# Reshaping a nanobody against ribonuclease VapC

A lysine near the N-terminus of ribonuclease VapC from Bacteroidota stands out in this site, touching all three binding loops (CDRs) of the starting nanobody. All structures and outcomes here are computed predictions, untested by experiment.

Target: MDKKALILCDTNIIVDYFREDPTIRKELDHIGFDRLSISAVTEAELYQGMYKKETRATKELINKFSIIHIDKYISQRFTQLLFEYYGGRLLIGDAAIAATALDMDLQLYTRNTKDFKFIKGIRLYKPKTNKIPTGH

Starting nanobody: QVQLQESGGGLVQAGGSLRLSCAASGIWGDIISMAWYRQTPGKQRERIAIITTEEYTNYVDSVKGRFTISRDDAKNTMYLQMNSLIPEDTAVYYCNLRVQIDNVITEFWGRGTQVTVSS

Modelled complex:
């Protein structure tokens, strides 16, 4: 039976993909959508931020990813993170995404590593396509 | 159909050890993670150990250092080595499998195996 190592994308990665950022598109194509996941919080943030004319395209994009819902265990981790990192350092959306990554033991793909790197136990995905040797 | 079968439960004295096994069959998708949960009467199931496809492991604090999760991919079997058991470890232990089918992650559960730790 095949095994799959999922990667969790934060919301900004998905936004950048939707806006056709060539670095993000190359990296996600390299990983393959069958290995890509997002939190249900990311799905909610994408709907909150989209224009009405983008509704079909946004739904079609979201459907390419595995969606990880917030169950009891992710919820408990989420509130624990906000307790541990009190004082506004960790925003609620980032906490939900981090809790998902920690509970599922997934690498988190983000361009805003400083928003997550202080979280104990977090594993940050390192892009591969920027490190392919070109014969400098 | 996915089937999970736990084994290795039983009665053991405090300080003793048990090894639980979970054999998986009928898997139709890609395995994302395998985990052990436990439940005492009247309480919610608690996840105590997880192992991912990259063999990353994680444990709740109450079992860390005493329990070890492992897997044998050739047999589609996961194990929980339980050392230094205490009466508070008494519970029904459930095997859990997360499988990706298309773009949906589905959970499958075993029937559970009783572990009883006497003082």
């Amino acid at each position: 039976m095949d095994k799959k190592a999922l990667i969790l994308c934060d919301t900004n990665i998905i936004v950048d993909y939707f806006r056709e950022d060539p670095t993000i598109r190359k990296e996600l194509d390299h990983i393959g959508f069958d290995r890509l996941s997002i939190s249900a919080v990311t799905e909610a943030e994408l709907y909150q931020g989209m224009y009405k004319k983008e509704t079909r395209a946004t739904k079609e994009l979201i459907n390419k990813f595995s969606i990880i819902h917030i169950d009891k265990y992710i919820s408990q981790r989420f509130t624990q993170l906000l307790f541990e990192y009190y004082g506004g350092r960790l925003l609620i959306g980032d906490a939900a995404i981090a809790a998902t990554a920690l509970d599922m033991d997934l690498q988190l793909y983000t361009r805003n590593t400083k928003d997550f790197k202080f979280i104990k136990g977090i594993r940050l995905y390192k892009p591969k396509t920027n490190k392919i040797p070109t014969g400098h | 159909q996915v089937q999970l079968q736990e084994s290795g439960g039983g009665l053991v004295q405090a300080g003793g050890s048990l090894r639980l096994s979970c054999a998986a069959s009928g898997i139709w998708g890609d395995i994302i993670s395998m985990a052990w949960y436990r439940q005492t009467p009247g309480k919610q199931r608690e996840r105590i150990a997880i192992i991912t496809t990259e063999e990353y492991t994680n444990y709740v604090d109450s079992v860390k250092g005493r329990f070890t999760i492992s897997r044998d991919d050739a047999k589609n079997t996961m194990y929980l080595q339980m050392n230094s058991l205490i009466p508070e470890d008494t519970a029904v232990y459930y095997c859990n499998l997360r499988v990706q089918i298309d773009n949906v992650i589905t959970e499958f559960w075993g029937r559970g195996t009783q572990v009883t730790v006497s003082s």

Numbering runs sequentially along each chain, without an antibody scheme. Every change is made in the binder, on the best design so far, and judged against that design.

## Glutamate in place of Asp30, histidine in place of Thr52

The takeaway for this pair is that predicted binding deteriorates. Asp30 forms a salt bridge with target Lys4, and Thr52 rests against target Asp105. With both enlarged, the binder has no reliable placement, and either change could be responsible.

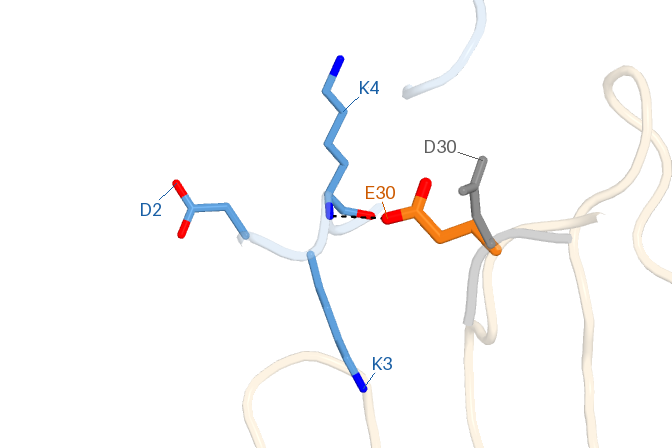
Glutamate (orange) in place of Asp30 (gray), with target Asp2, Lys3 and Lys4 in blue. The close-ups each come from a single predicted structure, whose polar contacts are dashed; a bond that most other predictions lack is treated as absent in the text.

## Asparagine in place of Ile31, proline in place of Ile32

In this candidate, the modelled bond with the target is weaker. Ile31 pairs its backbone with target Asp2 and Lys4, while Ile32 lies against target Lys4 and Leu6. No clear binding geometry remains, perhaps because hydrophobic contact shrinks or proline distorts the paired backbone.

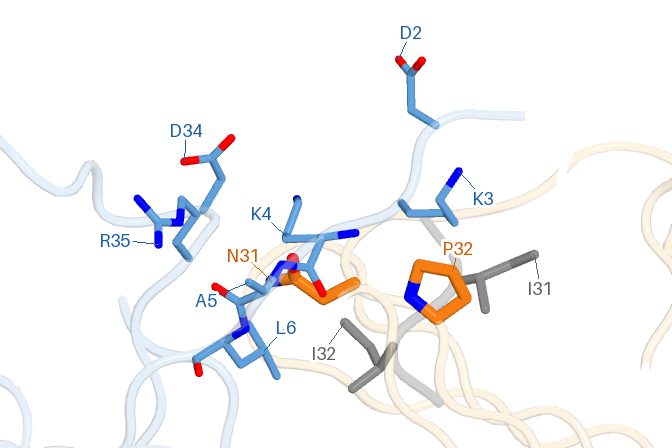
Asn31 and Pro32 overlaid on the earlier pose, near target Asp2, Lys4 and Leu6.

## Methionine in place of Asn103

When you put methionine here, predicted affinity falls. Asn103 hydrogen-bonds to the backbone of target Asn63, a job methionine's side chain is poorly suited to. The candidate's position on the target is uncertain.

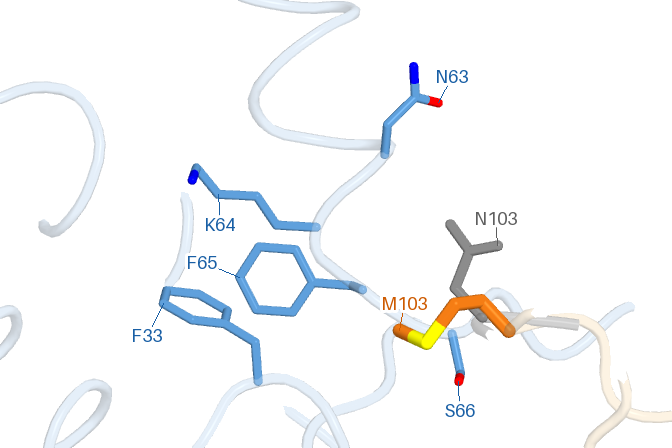
Methionine in place of Asn103, near target Asn63 to Ser66.

## Methionine in place of Gln100

The upshot for Met100 is that computed binding deteriorates. Gln100 hydrogen-bonds to target Lys4, Ser66 and the Asp34 backbone. Methionine has similar reach but no amide, which may explain why no dependable complex emerges.

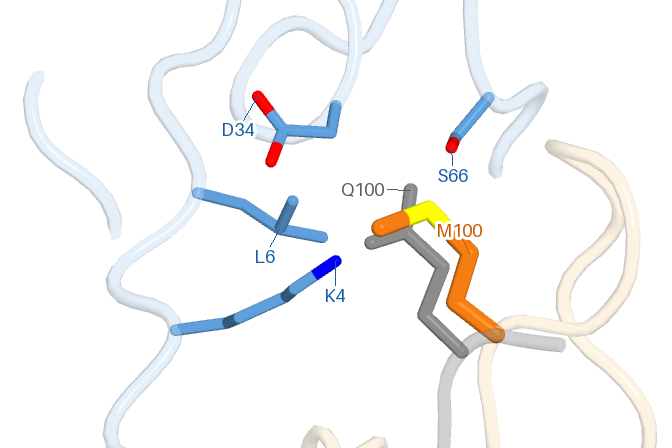
Methionine in place of Gln100, among target Lys4, Leu6, Asp34 and Ser66.

## Lysine in place of Asn103

With Lys103, the bond is predicted to be about as strong as before. Lysine exchanges the hydrogen bond to target Asn63 for bonds to the backbones of target Phe33 and Lys64. Elsewhere, Arg98 loses its salt bridge to target Asp71 and Gln100 its bond to target Asp34, possibly cancelling the gain. Asn103 stays.

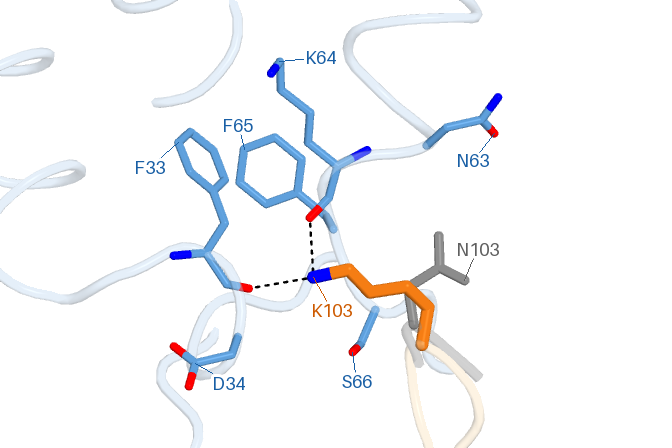
Lysine in place of Asn103, near target Phe33, Asn63 and Lys64.

## Tyrosine in place of Asn103

When you put in tyrosine, expected affinity falls. A bulky ring replaces the amide that bonds to target Asn63, and the binder cannot be placed with confidence. The ring may adapt less readily than flexible lysine.

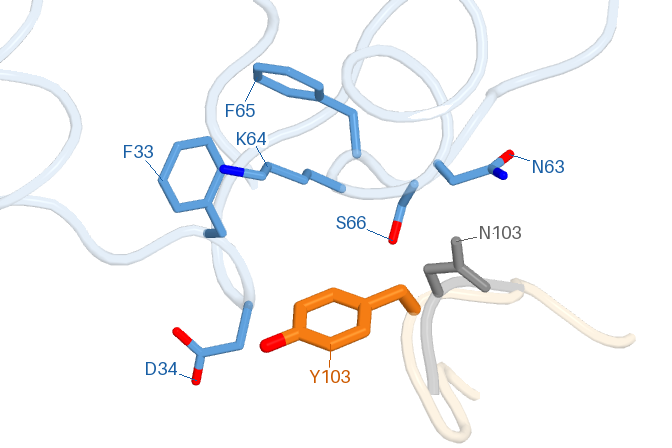
Tyrosine in place of Asn103, near target Phe33, Asn63 and Phe65.

## Serine in place of Ile32, asparagine in place of Thr52

The takeaway for these two is poorer predicted binding. The original residues touch target Lys4, Leu6 and Asp105, but the new contacts are unresolved. Losing isoleucine's hydrophobic bulk is a plausible cost, though its effect is not isolated.

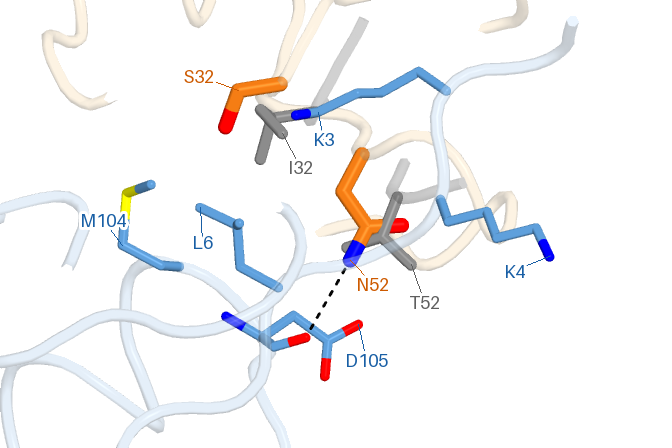
Ser32 and Asn52 as replacements, near target Lys4, Leu6 and Asp105.

## Methionine in place of Ile27

In the Met27 candidate, the modelled bond is about as strong as in the best design so far. Isoleucine sits against target Met1, whereas methionine only grazes it, suggesting this contact matters little. The change is not kept.

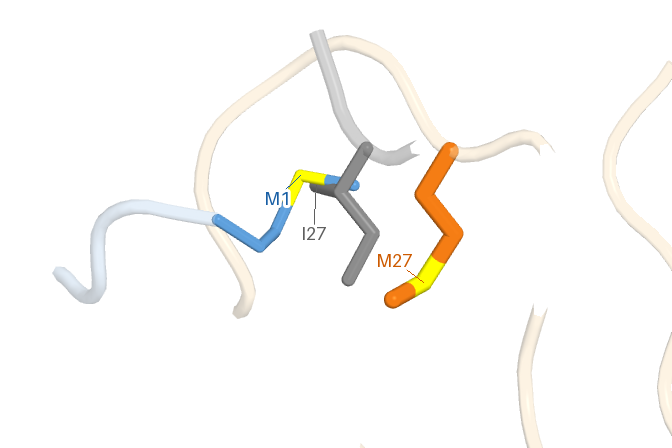
Methionine in place of Ile27, beside target Met1.

## Tryptophan in place of Asp102, aspartate in place of Asn103

When you put both into CDR3, computed affinity falls. Asp102 has no lasting target contact, while Asn103 bonds to the backbone of target Asn63. Aspartate lacks asparagine's hydrogen-bond donor and tryptophan adds bulk, but without a trustworthy structure the cause stays open.

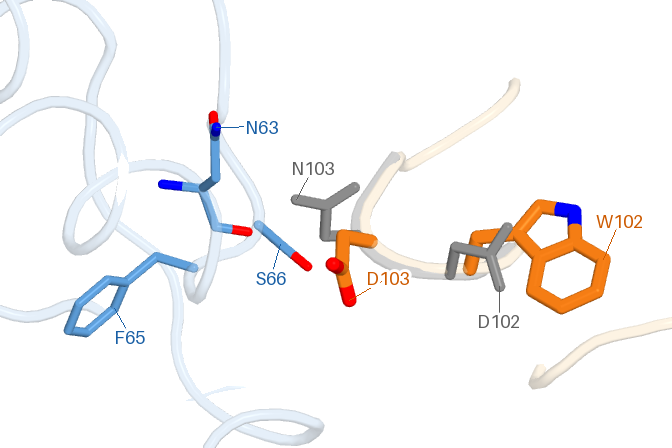
Trp102 and Asp103 overlaid on the earlier pose, near target Asn63, Phe65 and Ser66.

## Lysine in place of Glu54

The upshot for Lys54 is that predicted binding deteriorates. Glu54 touches target Ala5 and forms a salt bridge with target Arg123. Reversing the charge probably turns attraction into repulsion, and no convincing arrangement results.

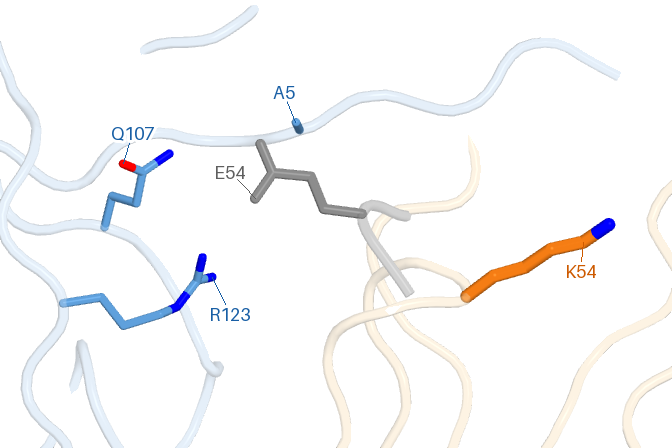
Lys54 overlaid on the earlier pose, near target Ala5, Gln107 and Arg123.

## Lysine in place of Thr52

With Lys52, the expected bond is weaker. Threonine fits against target Asp105, yet lysine, despite its complementary charge, leaves the docking uncertain. Size may matter more than charge here. The starting nanobody remains the best design so far.

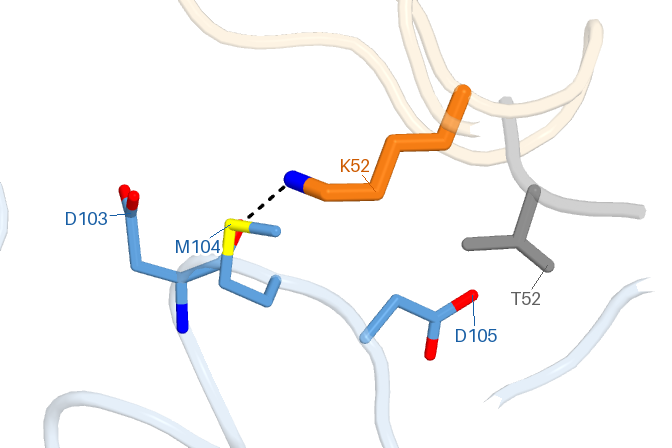
Lysine in place of Thr52, near target Asp103, Met104 and Asp105.

## Histidine in place of Tyr56

When you put histidine here, predicted affinity rises. Tyrosine leans on target Asp105 and Arg123. Histidine gives up the arginine but adds a hydrogen bond to that aspartate, its smaller ring apparently placing a donor within reach. Although Gln100 loses its packing against target Lys4, His56 is carried forward.

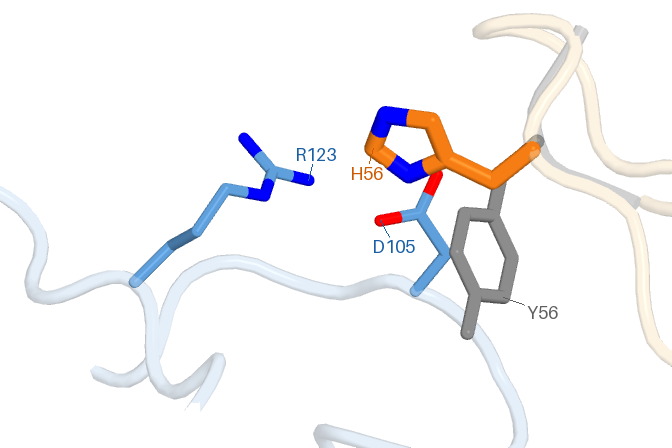
Histidine in place of Tyr56 near target Asp105 and Arg123, with the old binder overlaid on the new pose.

## Tryptophan in place of Thr52, isoleucine in place of Val104

The takeaway for this pair is that modelled binding deteriorates sharply. Thr52 now hydrogen-bonds to target Asp105, while Val104 only brushes target Ser66. The candidate finds no settled position. Crowding by tryptophan would fit the Lys52 result, but Ile104 may contribute.

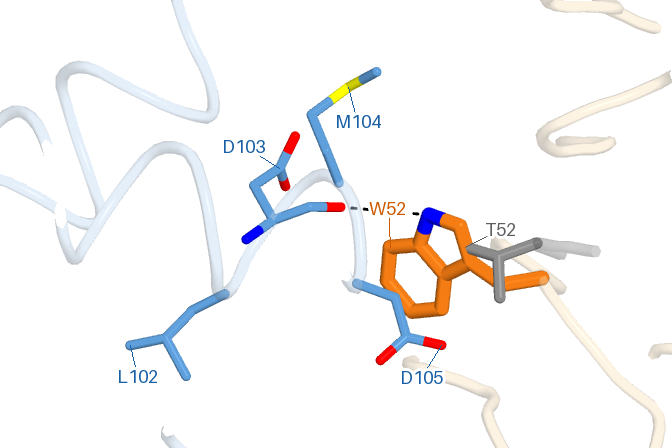
Tryptophan in place of Thr52, near target Leu102 to Asp105.

## Alanine in place of Thr53

In the Ala53 candidate, the predicted bond is far stronger. Threonine at this stage touches target Lys3, whereas alanine nestles against target Lys4 and Ala5. A lone methyl group may let CDR2 sit closer to this strand. Ala53 joins His56 in the best design so far.

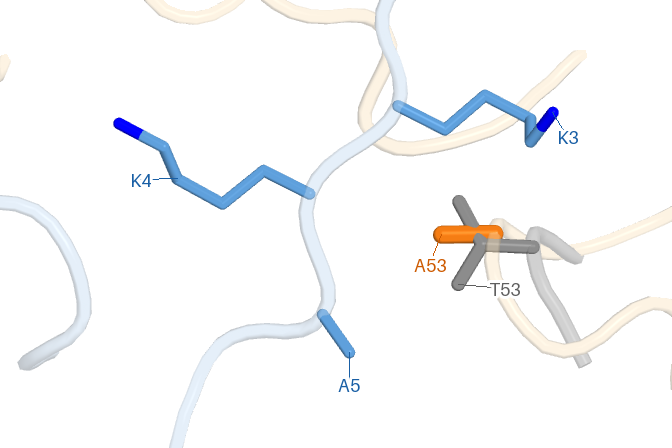
Alanine in place of Thr53, beside target Lys3, Lys4 and Ala5.

## Methionine in place of Asn103, alongside Ala53 and His56

When you put methionine into this background, computed affinity falls. It keeps a backbone hydrogen bond to target Ser66 and touches target Asp34 and Phe65, but loses the bond to target Asn63. Framework Arg47 also loses its contacts with target Tyr73 and Asp103, so the new packing seems insufficient compensation.

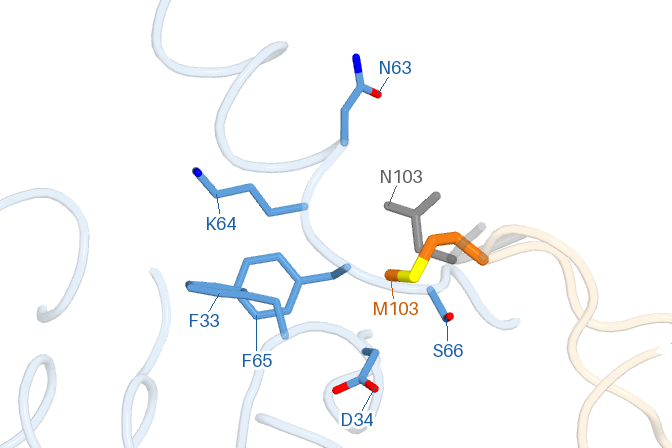
Methionine in place of Asn103, near target Asp34, Asn63, Phe65 and Ser66.

## Isoleucine in place of Trp28, threonine in place of Gly29

The upshot for these changes is that predicted binding improves. Trp28 has no stable target contact, and Gly29 scarcely reaches target Asp2. Now Thr29 rests against that aspartate, and Ile28 and Asp30 both pair their backbones with it, while Ile27 leaves target Met1. The extended pairing probably helps, though neither change can be credited alone. Both are kept.

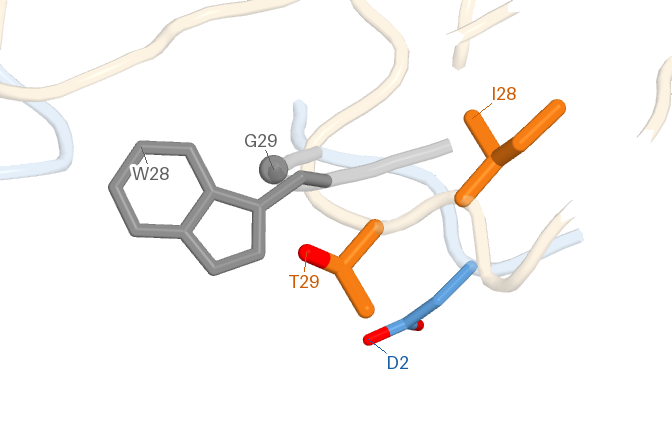
Ile28 and Thr29 beside target Asp2, with the old binder overlaid on the new pose.

## Methionine in place of Asn103, alongside Ile28 and Thr29

With Met103 in this design, the modelled bond is far weaker. Methionine again keeps the backbone bond to target Ser66 and adds contact with target Asp34 and Phe65. However, Ile28 and Thr29 release target Asp2, and Arg47 loses its hydrogen bond to target Tyr73. Accommodating methionine may shift the whole binder.

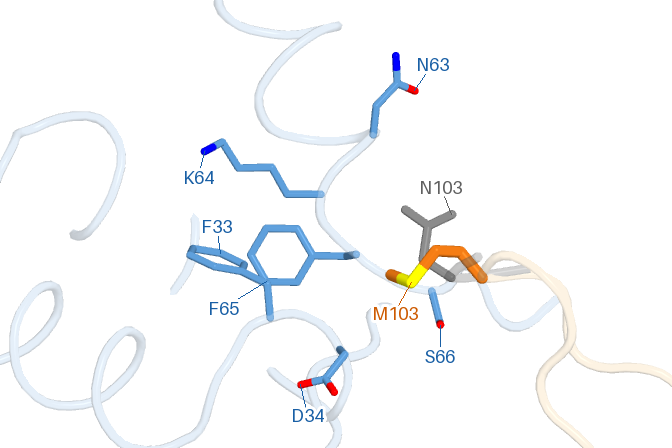
Methionine in place of Asn103, beside target Asp34, Phe65 and Ser66.

## Valine in place of Ile105

When you put valine here, expected affinity falls steeply. Isoleucine lies against target Ser66, while the shorter valine touches target Ile68 and pairs its backbone with target Ile67. Meanwhile, Arg47 leaves target Tyr73 and approaches the like-charged target Arg77, and Thr52 loses its hydrogen bond to target Asp105. These distant costs seem to outweigh the local gain, and Ile105 stays.

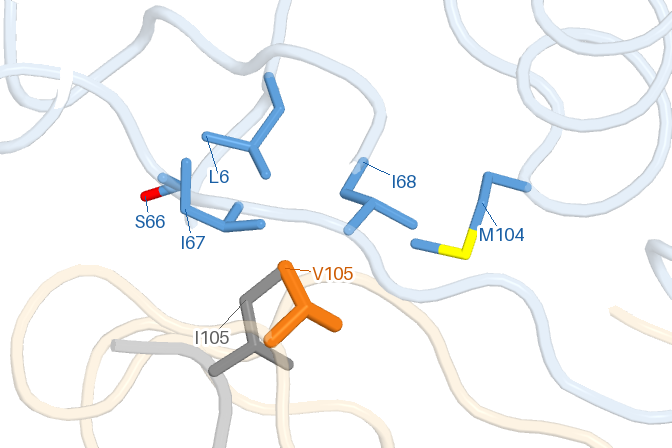
Valine in place of Ile105, near target Ser66, Ile67 and Ile68.

## The resulting design and what the site favors

The best design overall carries Ile28, Thr29, Ala53 and His56. It is predicted to bind far better than the start, with a confidently modelled interface.

Final nanobody: QVQLQESGGGLVQAGGSLRLSCAASGIITDIISMAWYRQTPGKQRERIAIITAEEHTNYVDSVKGRFTISRDDAKNTMYLQMNSLIPEDTAVYYCNLRVQIDNVITEFWGRGTQVTVSS

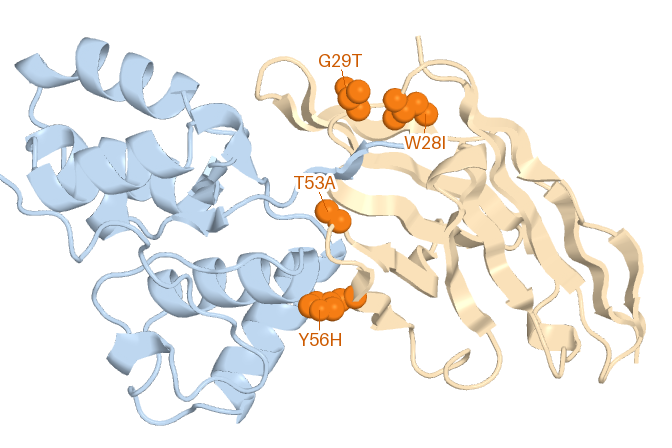
The final complex, with the target pale blue, the binder pale orange and changed side chains as orange spheres.

Along the target's N-terminal strand, the predictions favor backbone pairing with CDR1, supported by the binder's Ile28 and Thr29 together, acidic Asp30, and hydrophobic Ile31 and Ile32. These preferences rest on paired changes. The case for a small alanine at binder position 53 is more direct.

Around target Asp105, they favor compact hydrogen-bonding side chains, the binder's Thr52 and His56, with acidic Glu54 facing target Arg123. Near target Ser66, they favor the binder's Gln100 amide, a full-sized Ile105, and asparagine at 103, where lysine is tolerated in the starting background.

In the binder, the predictions argue against bulk at 52, positive charge at 54, methionine at 100, methionine or tyrosine at 103, and valine at 105. They also disfavor new CDR3 contacts that come at the expense of distant ones, especially the hold of framework Arg47 on target Tyr73.